Designing a minibinder against excinuclease ABC subunit C

Our target is bacterial excinuclease ABC subunit C: MWTLKIVQPARGPKKDMVDLAAHNAKVSLNNKFELISRDESRTIKAIEELGTQMGIQTPIRIEAFDNSNIQGVDPVSAMVTFVDGKPDKKNYRKYKIKTVKGPDDYKSMREVVRRRYSRVLNEGLPLPDLIIVDGGKGHMNGVIDVLQNELGLDIPVAGLQKNDKHQTSELLYGASAEIVPLKKNSQAFYLLHRIQMRFTDSQSHFIDKHVKRQA

We start from this 68-residue minibinder: SFTEAEKRQKRRELFAALPAARQALLEQLSANGGTEDAVRARADRVLARREELLEDLLEFVDDEQPFN

In silico complex, binder last:
Amino acid sequence: MWTLKIVQPARGPKKDMVDLAAHNAKVSLNNKFELISRDESRTIKAIEELGTQMGIQTPIRIEAFDNSNIQGVDPVSAMVTFVDGKPDKKNYRKYKIKTVKGPDDYKSMREVVRRRYSRVLNEGLPLPDLIIVDGGKGHMNGVIDVLQNELGLDIPVAGLQKNDKHQTSELLYGASAEIVPLKKNSQAFYLLHRIQMRFTDSQSHFIDKHVKRQA
Amino acid sequence: SFTEAEKRQKRRELFAALPAARQALLEQLSANGGTEDAVRARADRVLARREELLEDLLEFVDDEQPFN
Repeated sequence: MWTLKIVQPARGPKKDMVDLAAHNAKVSLNNKFELISRDESRTIKAIEELGTQMGIQTPIRIEAFDNSNIQGVDPVSAMVTFVDGKPDKKNYRKYKIKTVKGPDDYKSMREVVRRRYSRVLNEGLPLPDLIIVDGGKGHMNGVIDVLQNELGLDIPVAGLQKNDKHQTSELLYGASAEIVPLKKNSQAFYLLHRIQMRFTDSQSHFIDKHVKRQA
Repeated sequence: SFTEAEKRQKRRELFAALPAARQALLEQLSANGGTEDAVRARADRVLARREELLEDLLEFVDDEQPFN
């Protein structure tokens, strides 16, 4: 929190002009600080809460994978990136699935993760602090196997599994793929919702607009 | 798809980076325990796998594309 110290003359026309100028400067500065604090409250608090509830360090860089479009002739997987709890659209990627055909999205997720993090290592790009995959324990374990046994990377992996009762996803983490407890009105819950909504093609443009307003 | 010159450059970059990558793997894997020989063998297997995956990347450059 910043404070603006205002020095005021005691009386006279110069005091009136100083008072007006100091007031306008204070209002403008406070508005800027409120916008910054609100953004940081939504974004930084979200990743801090997420890290705490998962028992990991605050995940500054999150990379999340969506295989909802792997059916059909030209299956595609999407990766979205969040840095400091905000979308990092320049690093969003699509992957055309090449070596796996049909509805086996377990192998498709392994292929995409292998391709992504081989490239990250080869090009010296930043590694994420958390990887989120679209799926449950099986998908998580497949990704962990690629990371640890093929690439030698020890990065936390969580799963987003759809819960039909609530029409929301649950975040799974840990050796037993346990549900991470997130309150519905928490900033961490809203962050996961924003990440999940970035996966859908029909809502990507709409989600981008809403994420900017809330970030 | 990469040209042959681009492939050679990528391989040279990998070779130049091997000592640092091996050292980082040894430090990471040693923290997980095991004998010195087992840690070295695992690091070498991972590095060999990374090289194999680089060759796959060079032959299967795909439609990795940004999207909005």

Every structure and binding outcome here is a prediction, with no measured affinity behind it.

The first design changes the binder by F67L, and predicted binding is essentially unchanged. F67 sits in a loop at the binder's tail, resting against the target's A78, Y92, R93 and K94. Leucine trades A78 for S202, keeps the others, and forms a backbone hydrogen bond with target Y92. The gains and losses may simply balance. The starting sequence remains the parent, the best design so far and the one we build on.

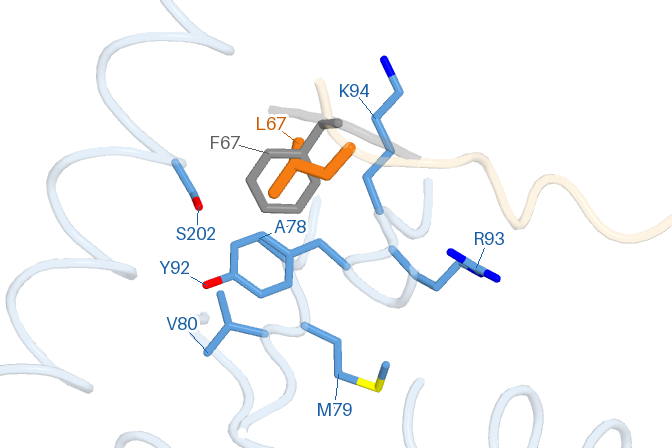
F67L is shown with the old side chain in gray, the new one in orange, and target residues including A78, Y92, R93, K94 and S202 in blue. Dashes in these pictures mark polar contacts in a single prediction; only those that persist from model to model count as bonds in the text.

With D63A, the design ranks far worse. D63, at the end of the binder's second helix, only grazes the target's K94, K96 and K98, yet with alanine there the binder cannot be placed reliably on the target. An acid near a cluster of lysines could supply attraction without close packing, although such light contacts do not establish the cause. We keep D63.

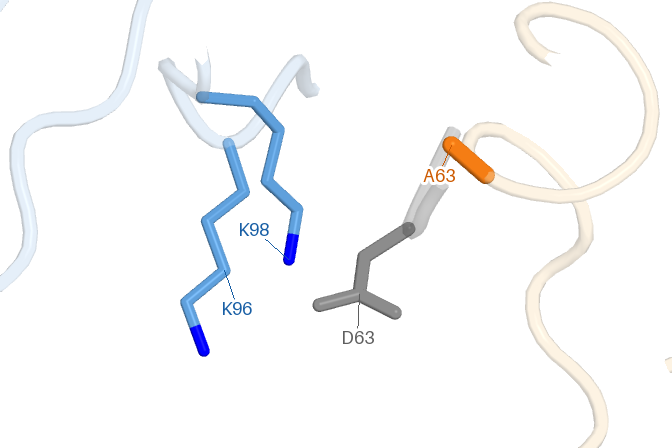
D63A is laid onto the parent's pose, beside target K96 and K98.

L57W, in the binder's second helix, is predicted to improve binding. Leucine hardly reaches the target's R119, whereas tryptophan lies against R119, N122 and E123 along a target helix. The binder's D63 also gains a salt bridge to target K98. A broad indole ring can cover the carbon portions of polar side chains, and its extra reach probably helps here. This design becomes the parent.

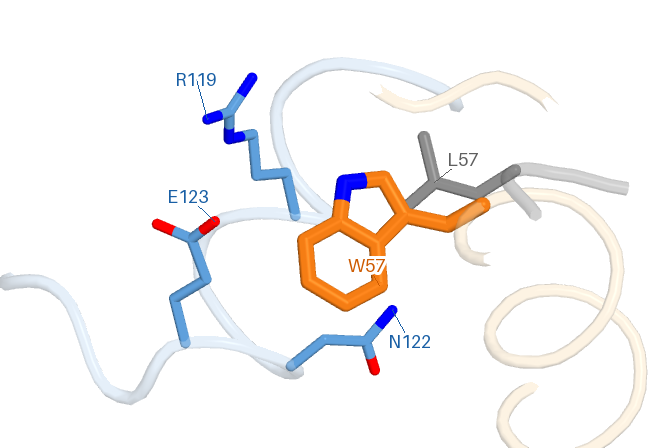
L57W is shown with target R119, N122 and E123.

Now take F60H, which ranks about the same as its parent. Position 60 lies roughly a turn further along the same binder helix, and phenylalanine and histidine each just brush the target's K98. A smaller, more polar ring leaves that contact much as it was, and the parent keeps F60.

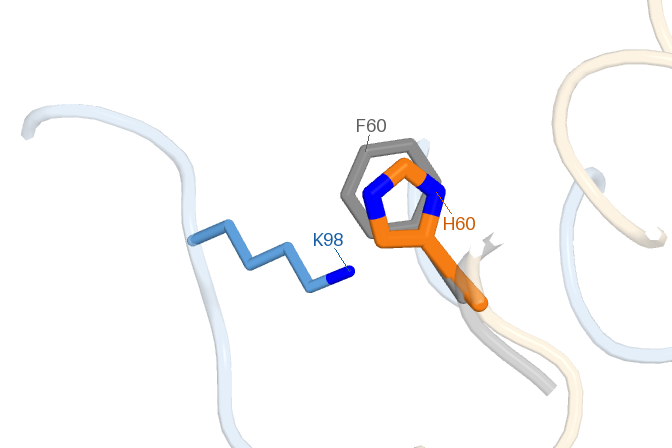
F60H appears next to target K98.

The change N32Q reduces predicted binding. N32, in the binder's first helix, has no lasting contact with the target. Glutamine, longer by a methylene group, comes just within reach of target D154, and elsewhere the binder's W57 gains a hydrogen bond to target E123. Neither contact explains the decline. The change is set aside.

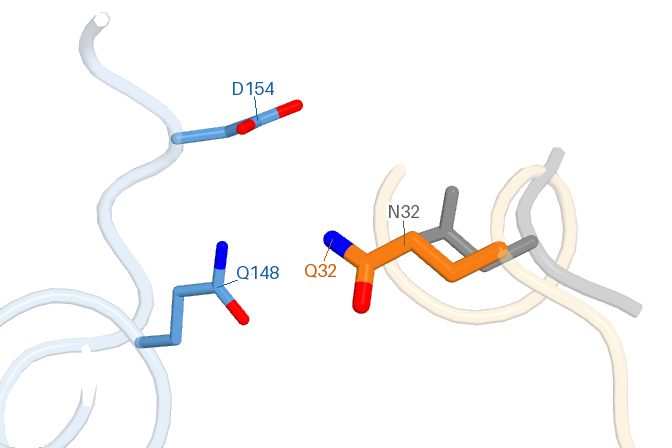
N32Q is drawn with target Q148 and D154.

E64K reverses a charge in the binder's short strand and is predicted to impair binding. Glutamate nestles against the target's R93, Y95 and R119, forming salt bridges with both arginines. Lysine holds no stable contact, and the binder shifts position. Its Q65 loses the backbone hydrogen bond to target K94, and its F67 leaves target A78 and Y92. Losing the acid seems to loosen the surrounding tail as well, so E64 stays.

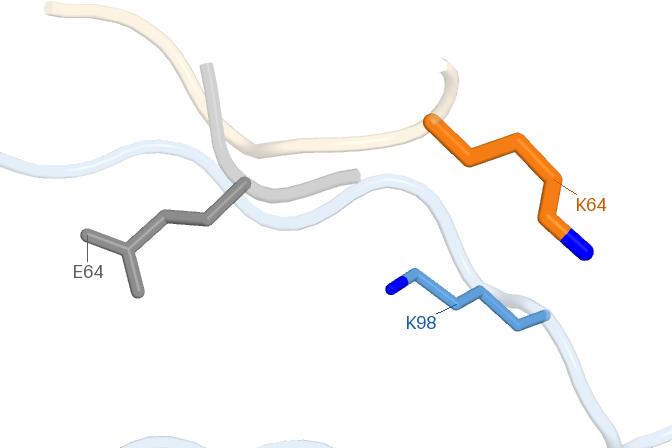
E64K is shown near target K98, with the parent binder laid onto the new pose.

For F67V, predicted binding is about level with the parent. Here the binder's F67 contacts the target's A78, Y92, R93, K94 and S202. The much smaller valine gives up A78 and S202, holds on to the rest, and makes the backbone hydrogen bond to Y92 that we saw with leucine. The aromatic ring appears dispensable, but the parent stays as it is.

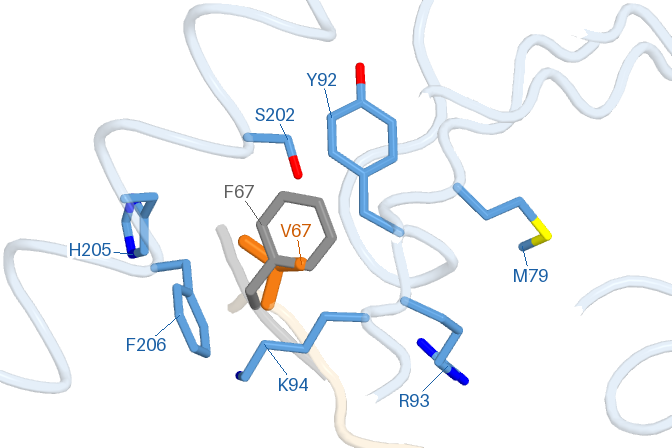
F67V is shown among target residues including Y92, R93, K94 and S202.

F67I likewise makes no real difference to the ranking. Isoleucine is a carbon larger than valine and makes the same contacts, lying against target Y92, R93 and K94 with a backbone hydrogen bond to Y92. All three aliphatic side chains thus do about as well as phenylalanine, which suggests that this patch accepts hydrophobic groups of various shapes. We continue with F67.

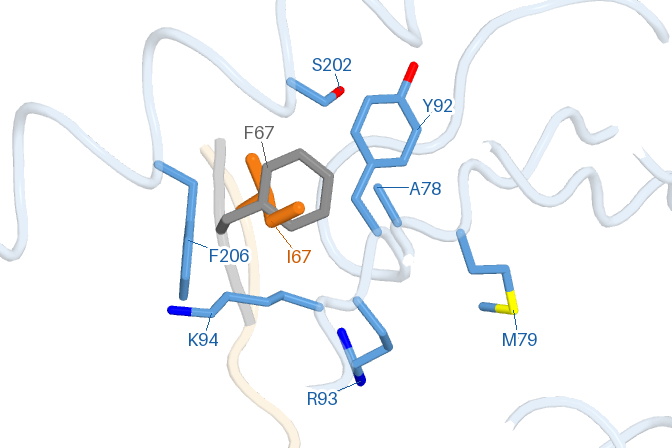
F67I is shown with nearby target residues including A78, Y92, R93 and K94.

With L54I, in the binder's second helix, predicted binding is reduced. Leucine sits snugly against the target's N122, while isoleucine only skims it, and the binder's L14 now meets N122. The binder's Q28 and R50 also lose their hydrogen bonds to the backbone of target G152 and L151, respectively. Isoleucine has the same size as leucine but branches closer to the backbone, which may alter how the helices settle on the target. L54 is retained.

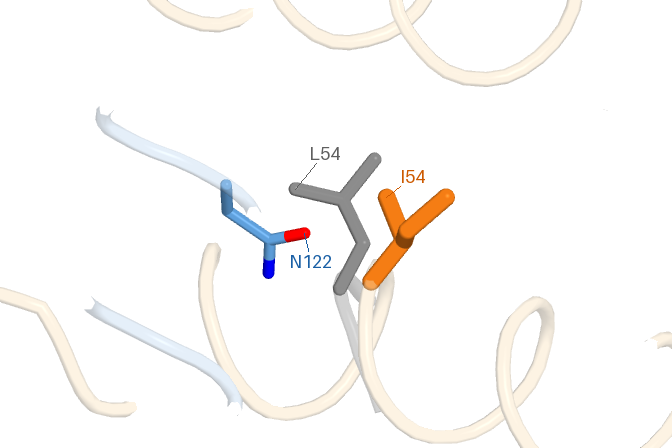
L54I is drawn beside target N122.

L14F, in the binder's first helix, ranks far better. Neither leucine nor phenylalanine makes a persistent target contact in this comparison, so the interface contacts do not account for the gain. The larger ring might improve packing within the binder and steady its helices, but that is conjecture. The parent now carries L14F/L57W.

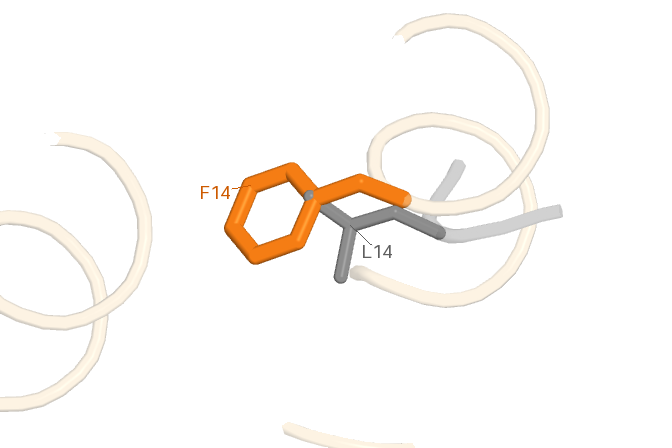
L14F is shown with no target residue close enough to be drawn.

Next comes E64L, and it ranks worse. The binder's glutamate lies against target R93, Y95 and R119, with salt bridges to the arginines and a hydrogen bond to the tyrosine. A leucine side chain can form neither kind of bond, and it makes only glancing contact with target K94 and Y95. Since both a positive and a neutral replacement fare worse, the likely common cause is the missing carboxylate. We keep E64.

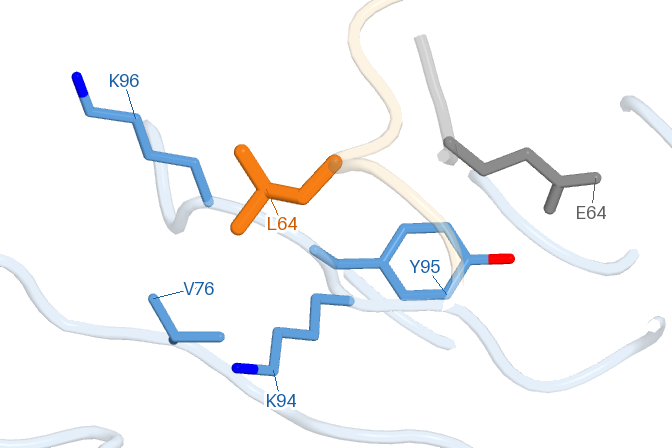
E64L is shown with target V76, K94, Y95 and K96, with the parent binder laid onto the new pose.

N32Q, made this time on the parent containing F14, leaves predicted binding about the same. As before, the binder's asparagine has no regular partner on the target, and glutamine lightly touches target D154. That extra reach has brought no benefit in either background, and N32 stays.

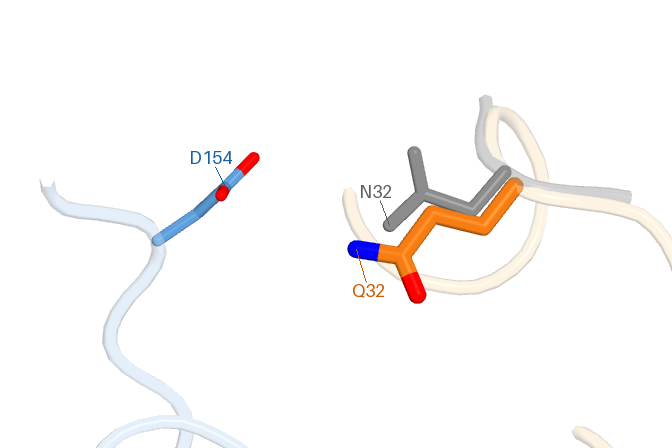
N32Q appears beside target D154.

F60H, also repeated on this parent, is predicted to improve binding. Either ring still makes only faint contact with target K98, and the differences lie elsewhere. The binder's D63 settles against K98 and gains a backbone hydrogen bond with target K96, while the binder's L53 meets target L151. Histidine may help the end of the helix seat itself. The same change was neutral before L14F, so its value appears to depend on the rest of the binder. H60 is carried forward.

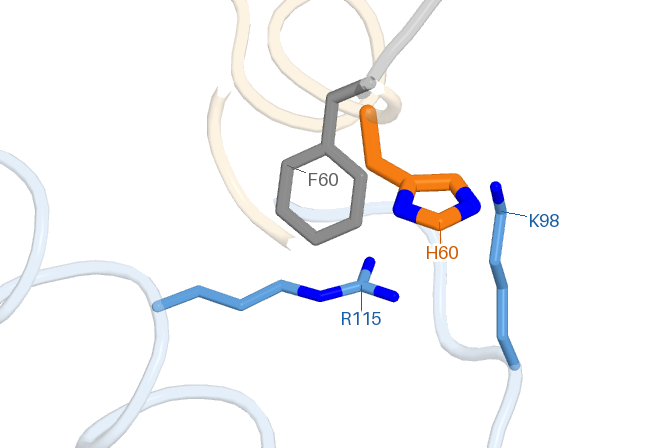
F60H is drawn with target K98 and R115.

The paired changes L29F/F67L give a design that ranks better. In the binder's first helix, L29 has no consistent target contact, and phenylalanine just reaches target G152. At the tail, L67 gives up target A78 and S202, stays against Y92, R93 and K94, and adds the backbone hydrogen bond with Y92. The binder's P66 now rests on target R93, while its R42 loses a hydrogen bond to target N149. F67L alone was neutral, but on a different parent, so we cannot credit either change separately. Both join the parent.

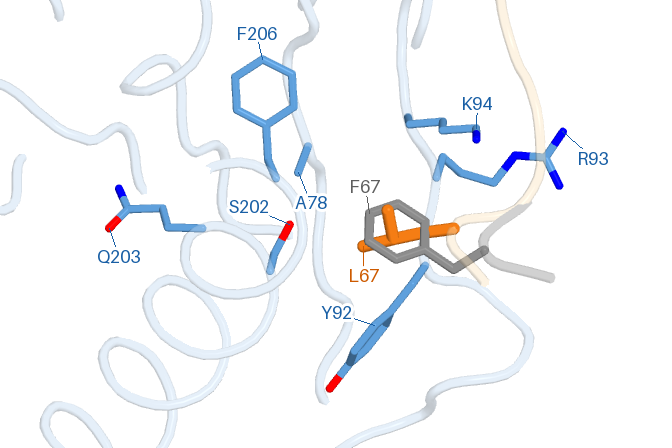
F67L, from the pair L29F/F67L, is shown with target residues including A78, Y92, R93, K94 and S202.

F14L restores the binder's starting residue, and predicted binding is reduced. In this parent F14 grazes target N122. Leucine has no dependable contact, and the binder's P66 loses its hold on target R93. The swap has now favored phenylalanine in both directions, though so slight a contact hardly explains why. F14 remains.

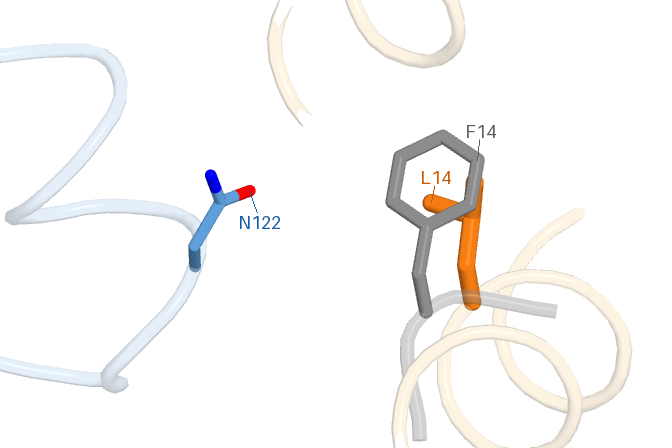
F14L is shown near target N122.

With V39I, in the binder's second helix, predicted binding is effectively unchanged. Neither side chain engages the target in a sustained way, so the added carbon seems to be merely tolerated. The binder's D63 loses a salt bridge to target R115 at no evident cost. The parent keeps V39.

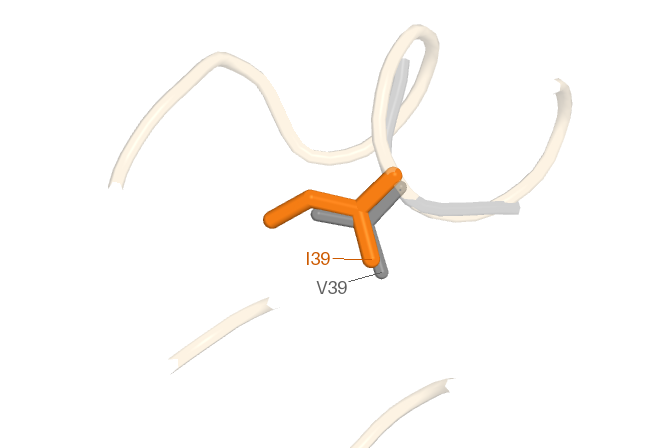
V39I is shown with no target residue near enough to appear.

The best design overall carries L14F/L29F/L57W/F60H/F67L. It ranks far better than the start, and its interface is predicted with confidence.

Here is its sequence: SFTEAEKRQKRREFFAALPAARQALLEQFSANGGTEDAVRARADRVLARREELLEDWLEHVDDEQPLN

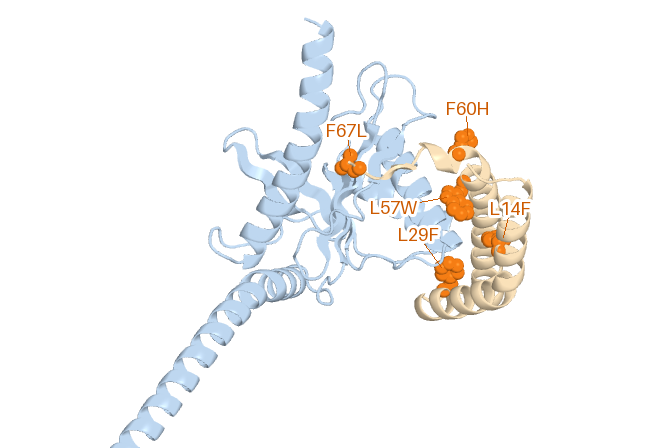
The whole complex is shown with the target in pale blue, the binder in pale orange, and side chains that differ from the start as orange spheres.

So what does this target want from a binder? Along its basic strand, the predictions favor acidic side chains together with backbone pairing. The binder's D63 forms salt bridges with target K98 and R115, and its E64 with target R93, R116 and R119, while binder residues 63, 65 and 67 hydrogen bond to the backbone of target K96, K94 and Y92. Binder position 67 accepts phenylalanine, leucine, isoleucine or valine.

Along the target's helix, the predictions favor a large aromatic side chain at binder position 57, covering target R119, N122 and E123, and leucine at binder position 54, against N122. The patch from target E150 to G152 is met by the binder's hydrophobic L25 and V46, hydrogen bonds from Q28 and R50, and a salt bridge from R49, although none of these was varied. With little direct contact, the binder's F14 is also favored, as are H60 once F14 is present and F29 paired with L67.

The changes to avoid, on these predictions, are removing the acid at binder position 63 or 64, putting isoleucine at 54, and shrinking the aromatic side chain at 14 or 57 to leucine. Glutamine at binder position 32 is neutral at best.